# Mutations in a minibinder against an ArsR family transcriptional regulator

The target was an ArsR family transcriptional regulator from the TACK group.

Target sequence: MSNGKVRVKINVKGVEIEIEASPSEIKEAISNVIKSMEELGLSIYEEEKREFYAATCKEAVENLWKEGWFEKPRRLSEVYEELSRRGYNFDRSAISHALASLAKEGILTRIGRERRYQYIQKIPYTVSSK

Starting binder sequence: NPPPDELVLRINLGNPLPKDRKIVLKFIVKVNRSLARFLKRKGSDPKQIRYFRRQARYYKRLL

Here is the predicted structure of the unmutated complex.
């Protein structure tokens, strides 16, 4: 039952806050948290906002890998369309950075030439127990 | 069937600094109220809405 939900953490003045939500809810839930911080003068730095958004996007792409969706090579546009179909609203830049990050970690492999890159799983996801 | 997707907010206070305690509590109250309103607009499970409202009341009393 935890499949399909996204879990994101943020630290505010020594307090750890974790949000776990469905694809359709996560972006607005995060926005509400950030707005609440800003309204109280607990400004989150722009770099931290970008990191929070980036981590959320990366988790969404990683979930596609866990489902075997990267068994075939996938272009950025295909990842964008699939995440959109699932209710996400990430821009292409965020998705591109997420894909590059997963490739750096050895989860995906980037193939092809600049502007024609595709991503395919380097290792399959395996669930070790029931 | 249980609800398939539930919005979860977990808060771990750790060792809060005394100077920051009040503003952190105000933040927690505000976030829980904001999420309750968001879930109400969506027509989400009333149990979730009640949970966030109870959390807001609890932390409000700590101010």

All structures and outcomes described here were predicted by computer and evaluated at the binding interface, not measured.

## Leu9Ile + Val24Glu

Leu9Ile + Val24Glu scored far below the starting design, which remained the baseline. Leu9, on the binder's strand, had grazed target Ile17, Glu18 and Ile19, while helical Val24 had rested on target Val15. The mutant could not be placed reliably. A charge beside that valine may have been costly, but the two effects could not be separated.

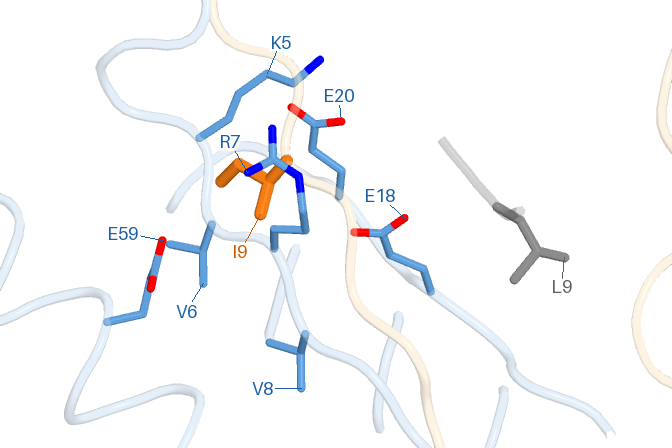
Leu9Ile, overlaid on the earlier pose near target Glu18 and Glu20, with the old side chain gray, the new one orange and target residues blue. Only one of the repeated predictions is pictured each time, with dashes for its possible hydrogen bonds; some don't hold up in repeat predictions, and the text doesn't count them.

## Val24Ile

Val24Ile scored level with the baseline and was not kept. Isoleucine lay against target Val15 just as valine had, so its extra carbon apparently added little.

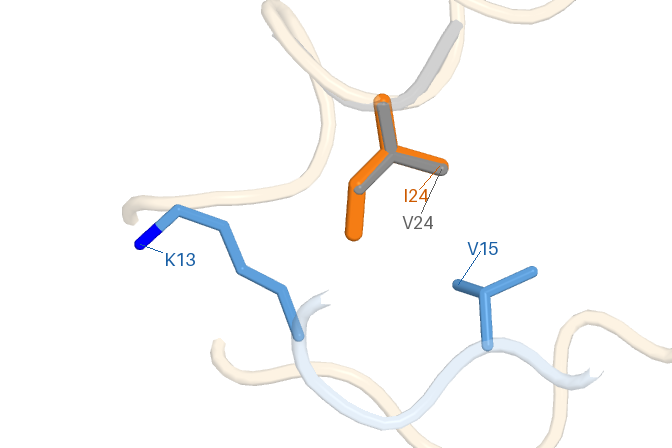
Val24Ile with target Lys13 and Val15.

## Leu35Phe

Leu35Phe was predicted to boost binding and became the baseline. Leucine at this helix position had reached only target Ala29, whereas phenylalanine also met Asn32 and Val33. The broad ring probably covered more of the target's helix.

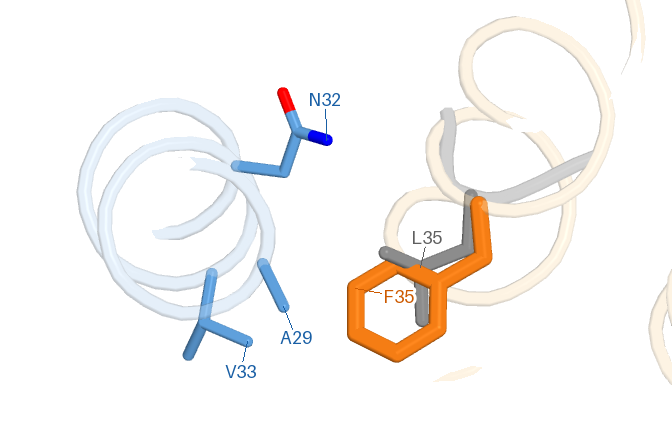
Leu35Phe with target Ala29, Asn32 and Val33.

## Lys42Arg

Lys42Arg left predicted binding essentially unchanged, and lysine stayed. Both side chains reached from the binder's helix to pack and form a salt bridge with target Glu25, suggesting that either positive group served.

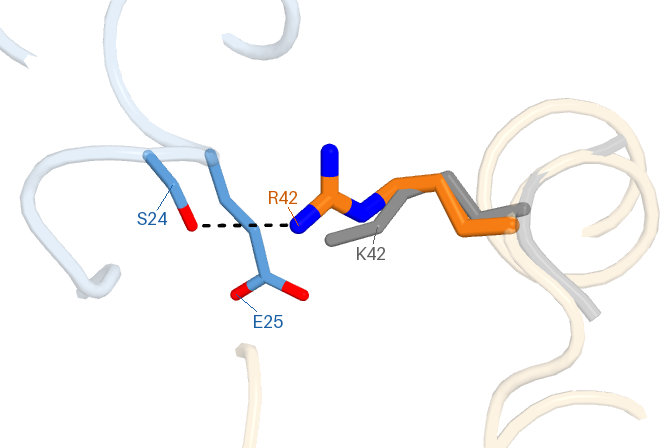
Lys42Arg with target Ser24 and Glu25.

## Leu7Asp

Leu7Asp scored far below the baseline and was discarded. Leu7, in the loop preceding the binder's strand, had leaned on target Ala21; with aspartate, no dependable binding arrangement emerged. The mutation plausibly removed a nonpolar anchor while bringing negative charge toward a glutamate-rich surface.

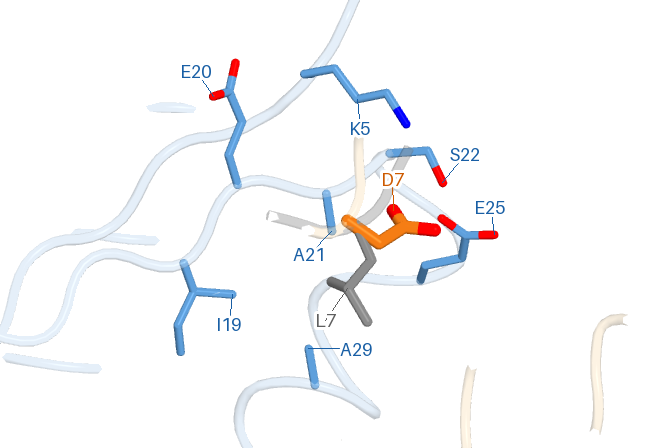
Leu7Asp with target Ala21 and nearby Ile19, Glu20 and Glu25.

## Pro16Val + Phe38Met

Pro16Val + Phe38Met scored above the baseline, and both mutations were carried forward. Loop residue Pro16 had only brushed target Lys13 and Val15, whereas valine settled against Gly14 and Val15. In the helix, Met38 retained phenylalanine's contacts with target Glu25 and Glu28 and added Ala29.

Binder Asn15 also gained contact with target Gly14, binder Phe27 lost target Leu40, and the Lys42 salt bridge moved from target Glu25 to Glu28. Closer packing at either mutated site could have accounted for the gain.

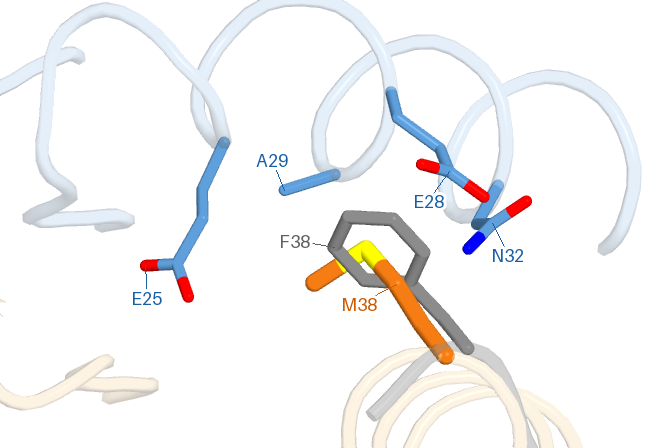
Phe38Met with target Glu25, Glu28, Ala29 and Asn32.

## Leu13Phe

Leu13Phe made no appreciable difference to predicted binding and was set aside. In this binder loop, the ring found the same partner as leucine, target Val15. Elsewhere, binder Val24 gained contact with target Lys13, and binder Ser34 lost its hydrogen bond to target Asn32.

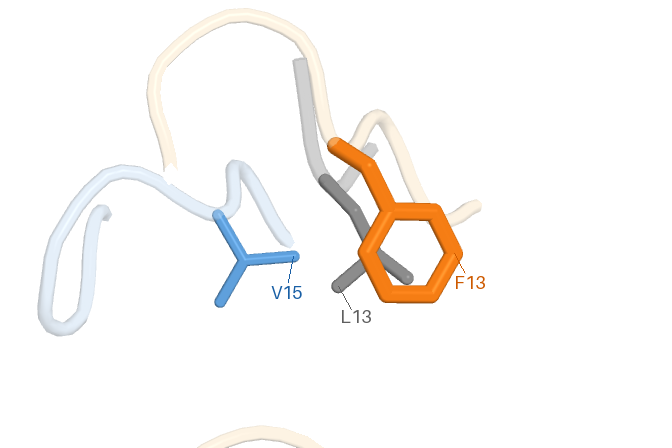
Leu13Phe with target Val15.

## Phe35Leu

The reversion Phe35Leu was predicted to diminish binding, so phenylalanine was retained. In this baseline the ring spanned target Ile19, Ala29 and Val33, linking a strand and a helix, while leucine touched only Ala29. This supported the inference that the hydrophobic patch suited the larger side chain.

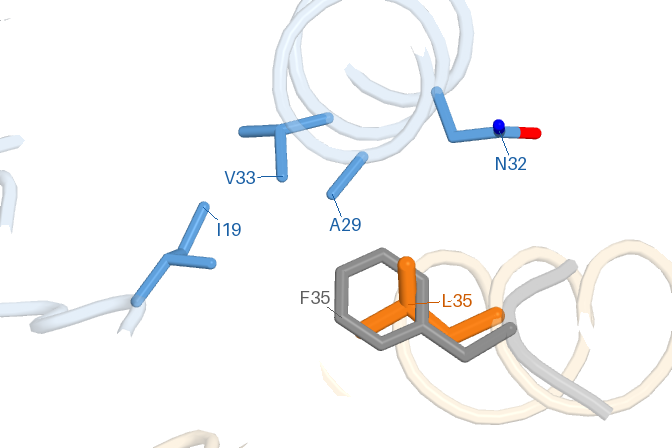
Phe35Leu with target Ile19, Ala29, Asn32 and Val33.

## Arg10Ala

Arg10Ala scored below the baseline and was rejected. Arg10, on the binder's strand, had lain along target Glu18 and formed salt bridges with Glu18 and Glu20. Alanine preserved only the backbone hydrogen bond to Glu18, implying that the side chain contributed beyond strand pairing.

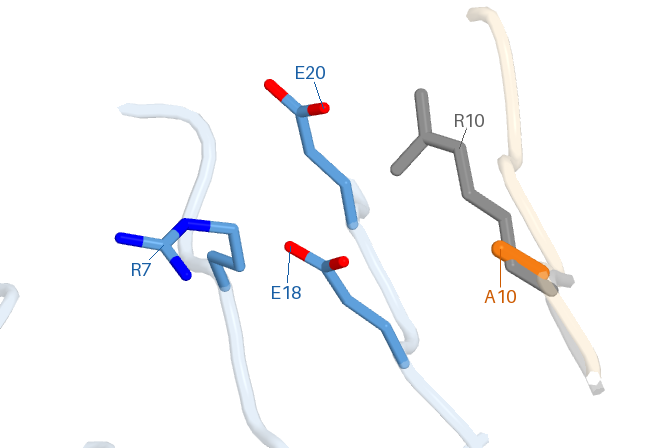
Arg10Ala with target Arg7, Glu18 and Glu20.

## Val24Ile + Lys30Phe

Predicted binding was diminished by Val24Ile + Lys30Phe, and neither was adopted. Ile24 kept target Val15 and added Lys13, although binder Val16 lost target Gly14. Helical Lys30 had packed against target Ser36, Glu39 and Leu40, with a salt bridge to Glu39; phenylalanine retained only Leu40. Since Val24Ile alone had been neutral on an earlier baseline, losing the lysine was the likelier cause.

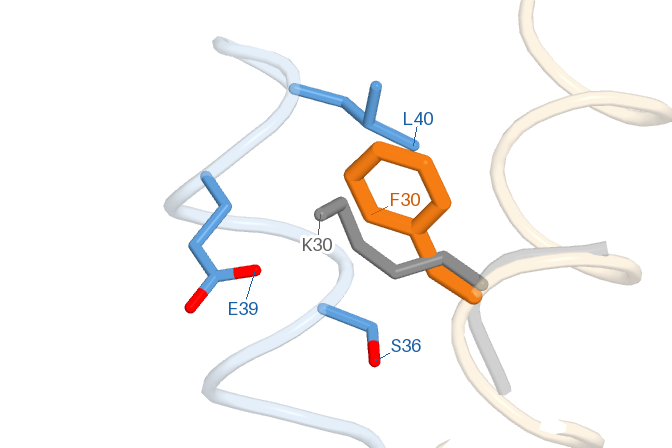
Lys30Phe with target Ser36, Glu39 and Leu40.

## Asn15Lys + Lys42Arg

Asn15Lys + Lys42Arg scored on a par with the baseline, which stood. The lysine in the binder's loop largely gave up asparagine's contact with target Gly14. Arg42 maintained the packing on target Glu25 and the salt bridge to Glu28, adding a hydrogen bond to the Ser24 backbone. Binder Arg10 also came near the like-charged target Arg7. These shifts may have cancelled out or simply mattered little.

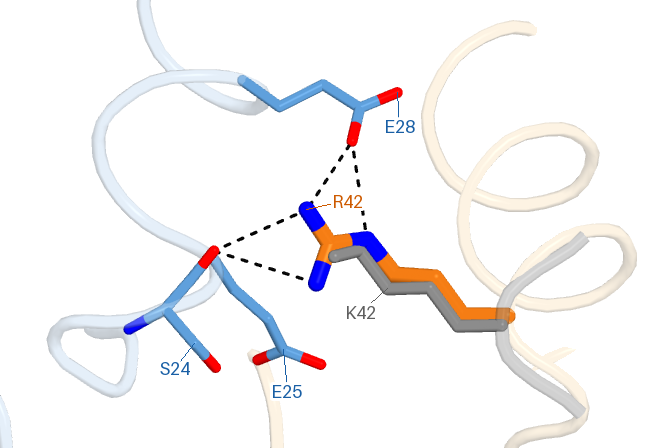
Lys42Arg with target Ser24, Glu25 and Glu28.

## Val31Glu

Val31Glu was predicted to diminish binding sharply and was dropped. Like valine, the glutamate on the binder's helix touched target Val33, and it added a hydrogen bond to Ser36. Binder Phe27 regained target Leu40, but binder Ser34 and Phe35 lost packing on target Asn32 and Val33, respectively. The new bond probably could not repay the cost of burying a charge between the helices.

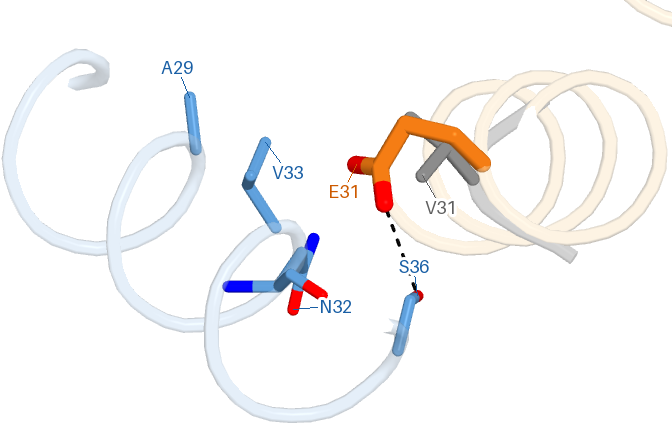
Val31Glu with target Ala29, Asn32, Val33 and Ser36.

## Arg10Tyr

With Arg10Tyr, the design scored below the baseline, and arginine remained. Tyrosine kept both the backbone hydrogen bond and the packing with target Glu18, but neither salt bridge survived. The hydrogen bond from binder Ser34 to target Asn32 also disappeared. Together with the alanine result, this suggested that bulk could not substitute for positive charge.

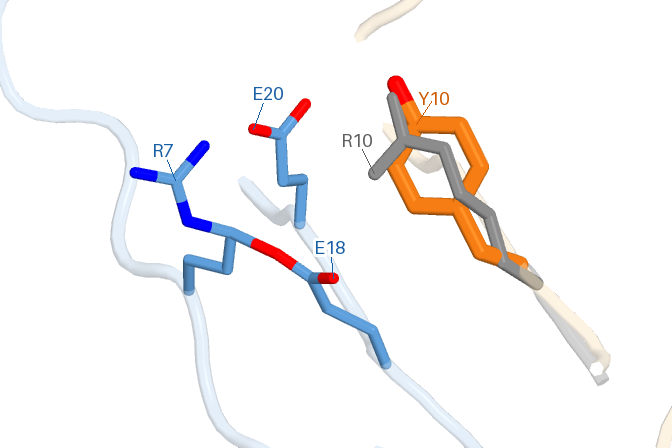
Arg10Tyr with target Arg7, Glu18 and Glu20.

## Asp20Gln

Asp20Gln scored below the baseline and was not taken further. Asp20, early in the binder's helix, had formed a salt bridge with target Lys13, which neutral glutamine scarcely reached. Binder Val16 also lost target Gly14 and Val15, so the charge pair may have helped hold the neighbouring loop in place.

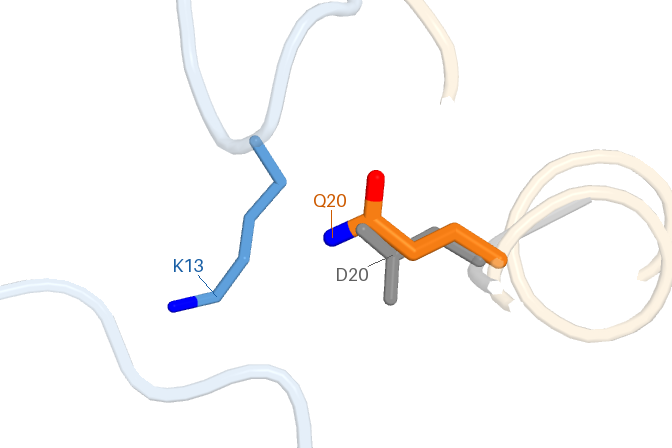
Asp20Gln with target Lys13.

## Phe27Leu

Phe27Leu was predicted to boost binding and became the new baseline. Phenylalanine had extended from the binder's helix to target Ile17, Val33, Ser36, Met37 and Leu42. Leucine kept Ile17, Ser36 and Met37, gave up the others and gained Leu40, while binder Ile11 now met target Ile17. The smaller side chain may have let the binder's strand and helix seat more snugly.

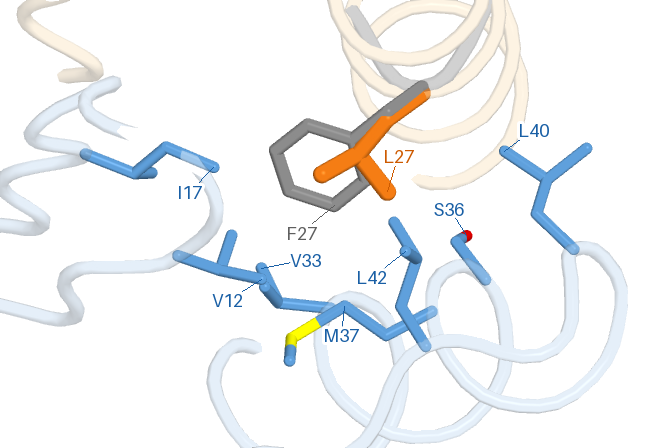
Phe27Leu, with the old binder overlaid on the new pose, near target Ile17, Ser36, Met37 and Leu40.

## Asn32Tyr

Binder mutation Asn32Tyr scored about the same as the baseline and was left out. Neither side chain at this helix position made consistent contact with the target, which probably explained the indifference.

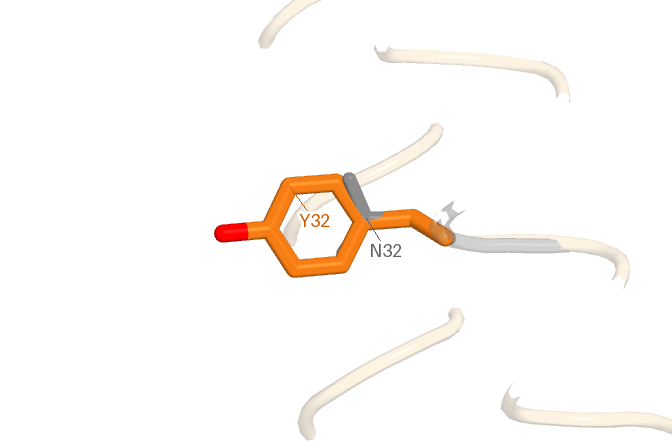
Asn32Tyr, with no target residue close enough to be drawn.

## Leu9Lys

Leu9Lys scored far below the baseline and was rejected. Leucine had only skimmed target Ile17, Glu18 and Ile19, and lysine skimmed Glu18 alone. However, binder Val8 and Arg10 lost their backbone hydrogen bonds to target Glu20 and Glu18, and Arg10 its packing on Glu18. New contacts from binder Val24, Leu27 and Lys30 did not compensate. Leu9 therefore seemed to support strand pairing, a role poorly suited to a charged residue.

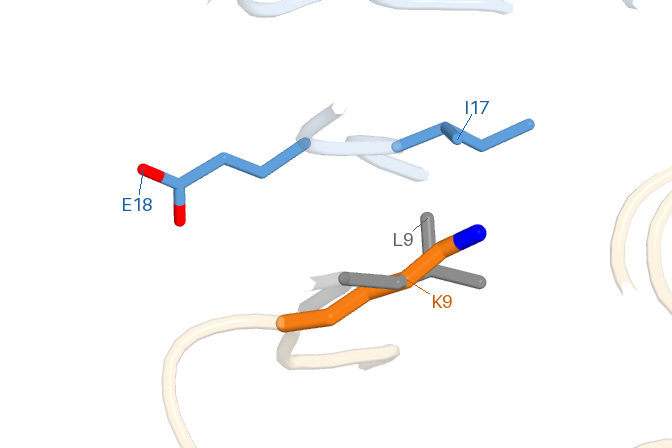
Leu9Lys, with the old binder overlaid on the new pose, near target Ile17 and Glu18.

## The final design and the target's preferences

The best design carried Pro16Val + Phe27Leu + Leu35Phe + Phe38Met. It scored far above the start, and its interface was predicted with confidence.

Final binder sequence: NPPPDELVLRINLGNVLPKDRKIVLKLIVKVNRSFARMLKRKGSDPKQIRYFRRQARYYKRLL

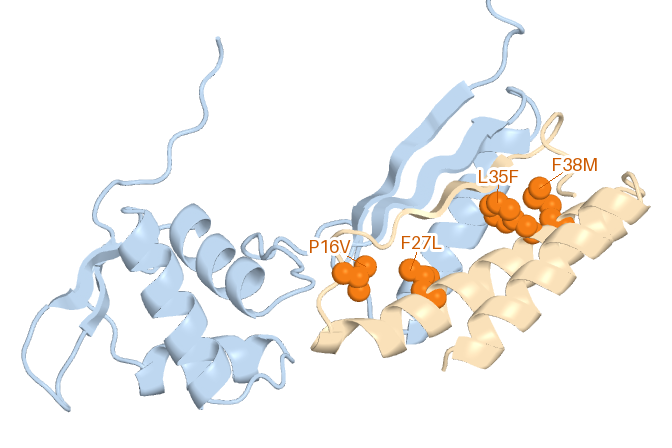
The final complex, with the target pale blue, the binder pale orange and side chains that differ from the start as orange spheres.

The predictions favored a binder that paired a strand with the target's strand and laid a helix along the target's helix. Binder Val8, Arg10 and Asn12 supplied backbone hydrogen bonds to target Glu20, Glu18 and Glu16, with leucine favored over a charged residue at binder positions 7 and 9.

Hydrophobic fit appeared to matter more than size alone. Binder position 35 favored phenylalanine against target Ile19, Ala29 and Val33, whereas position 27 favored leucine against Ile17, Met37 and Leu40, and position 31 valine over glutamate against Val33. Binder Val16 and Met38 were favored as a pair.

Around this core, the predictions favored complementary charges: binder Arg10 opposite target Glu18 and Glu20, probably Lys30 opposite Glu39, and Asp20 near Lys13, although that last pair showed only packing in the final model. Binder position 42 accepted lysine or arginine, and larger side chains at 13, 24 and 32 brought no benefit. The changes to avoid, on these predictions, were stripping away the charges at 10, 20 and probably 30 and, above all, placing charge at nonpolar positions 7, 9 and 31.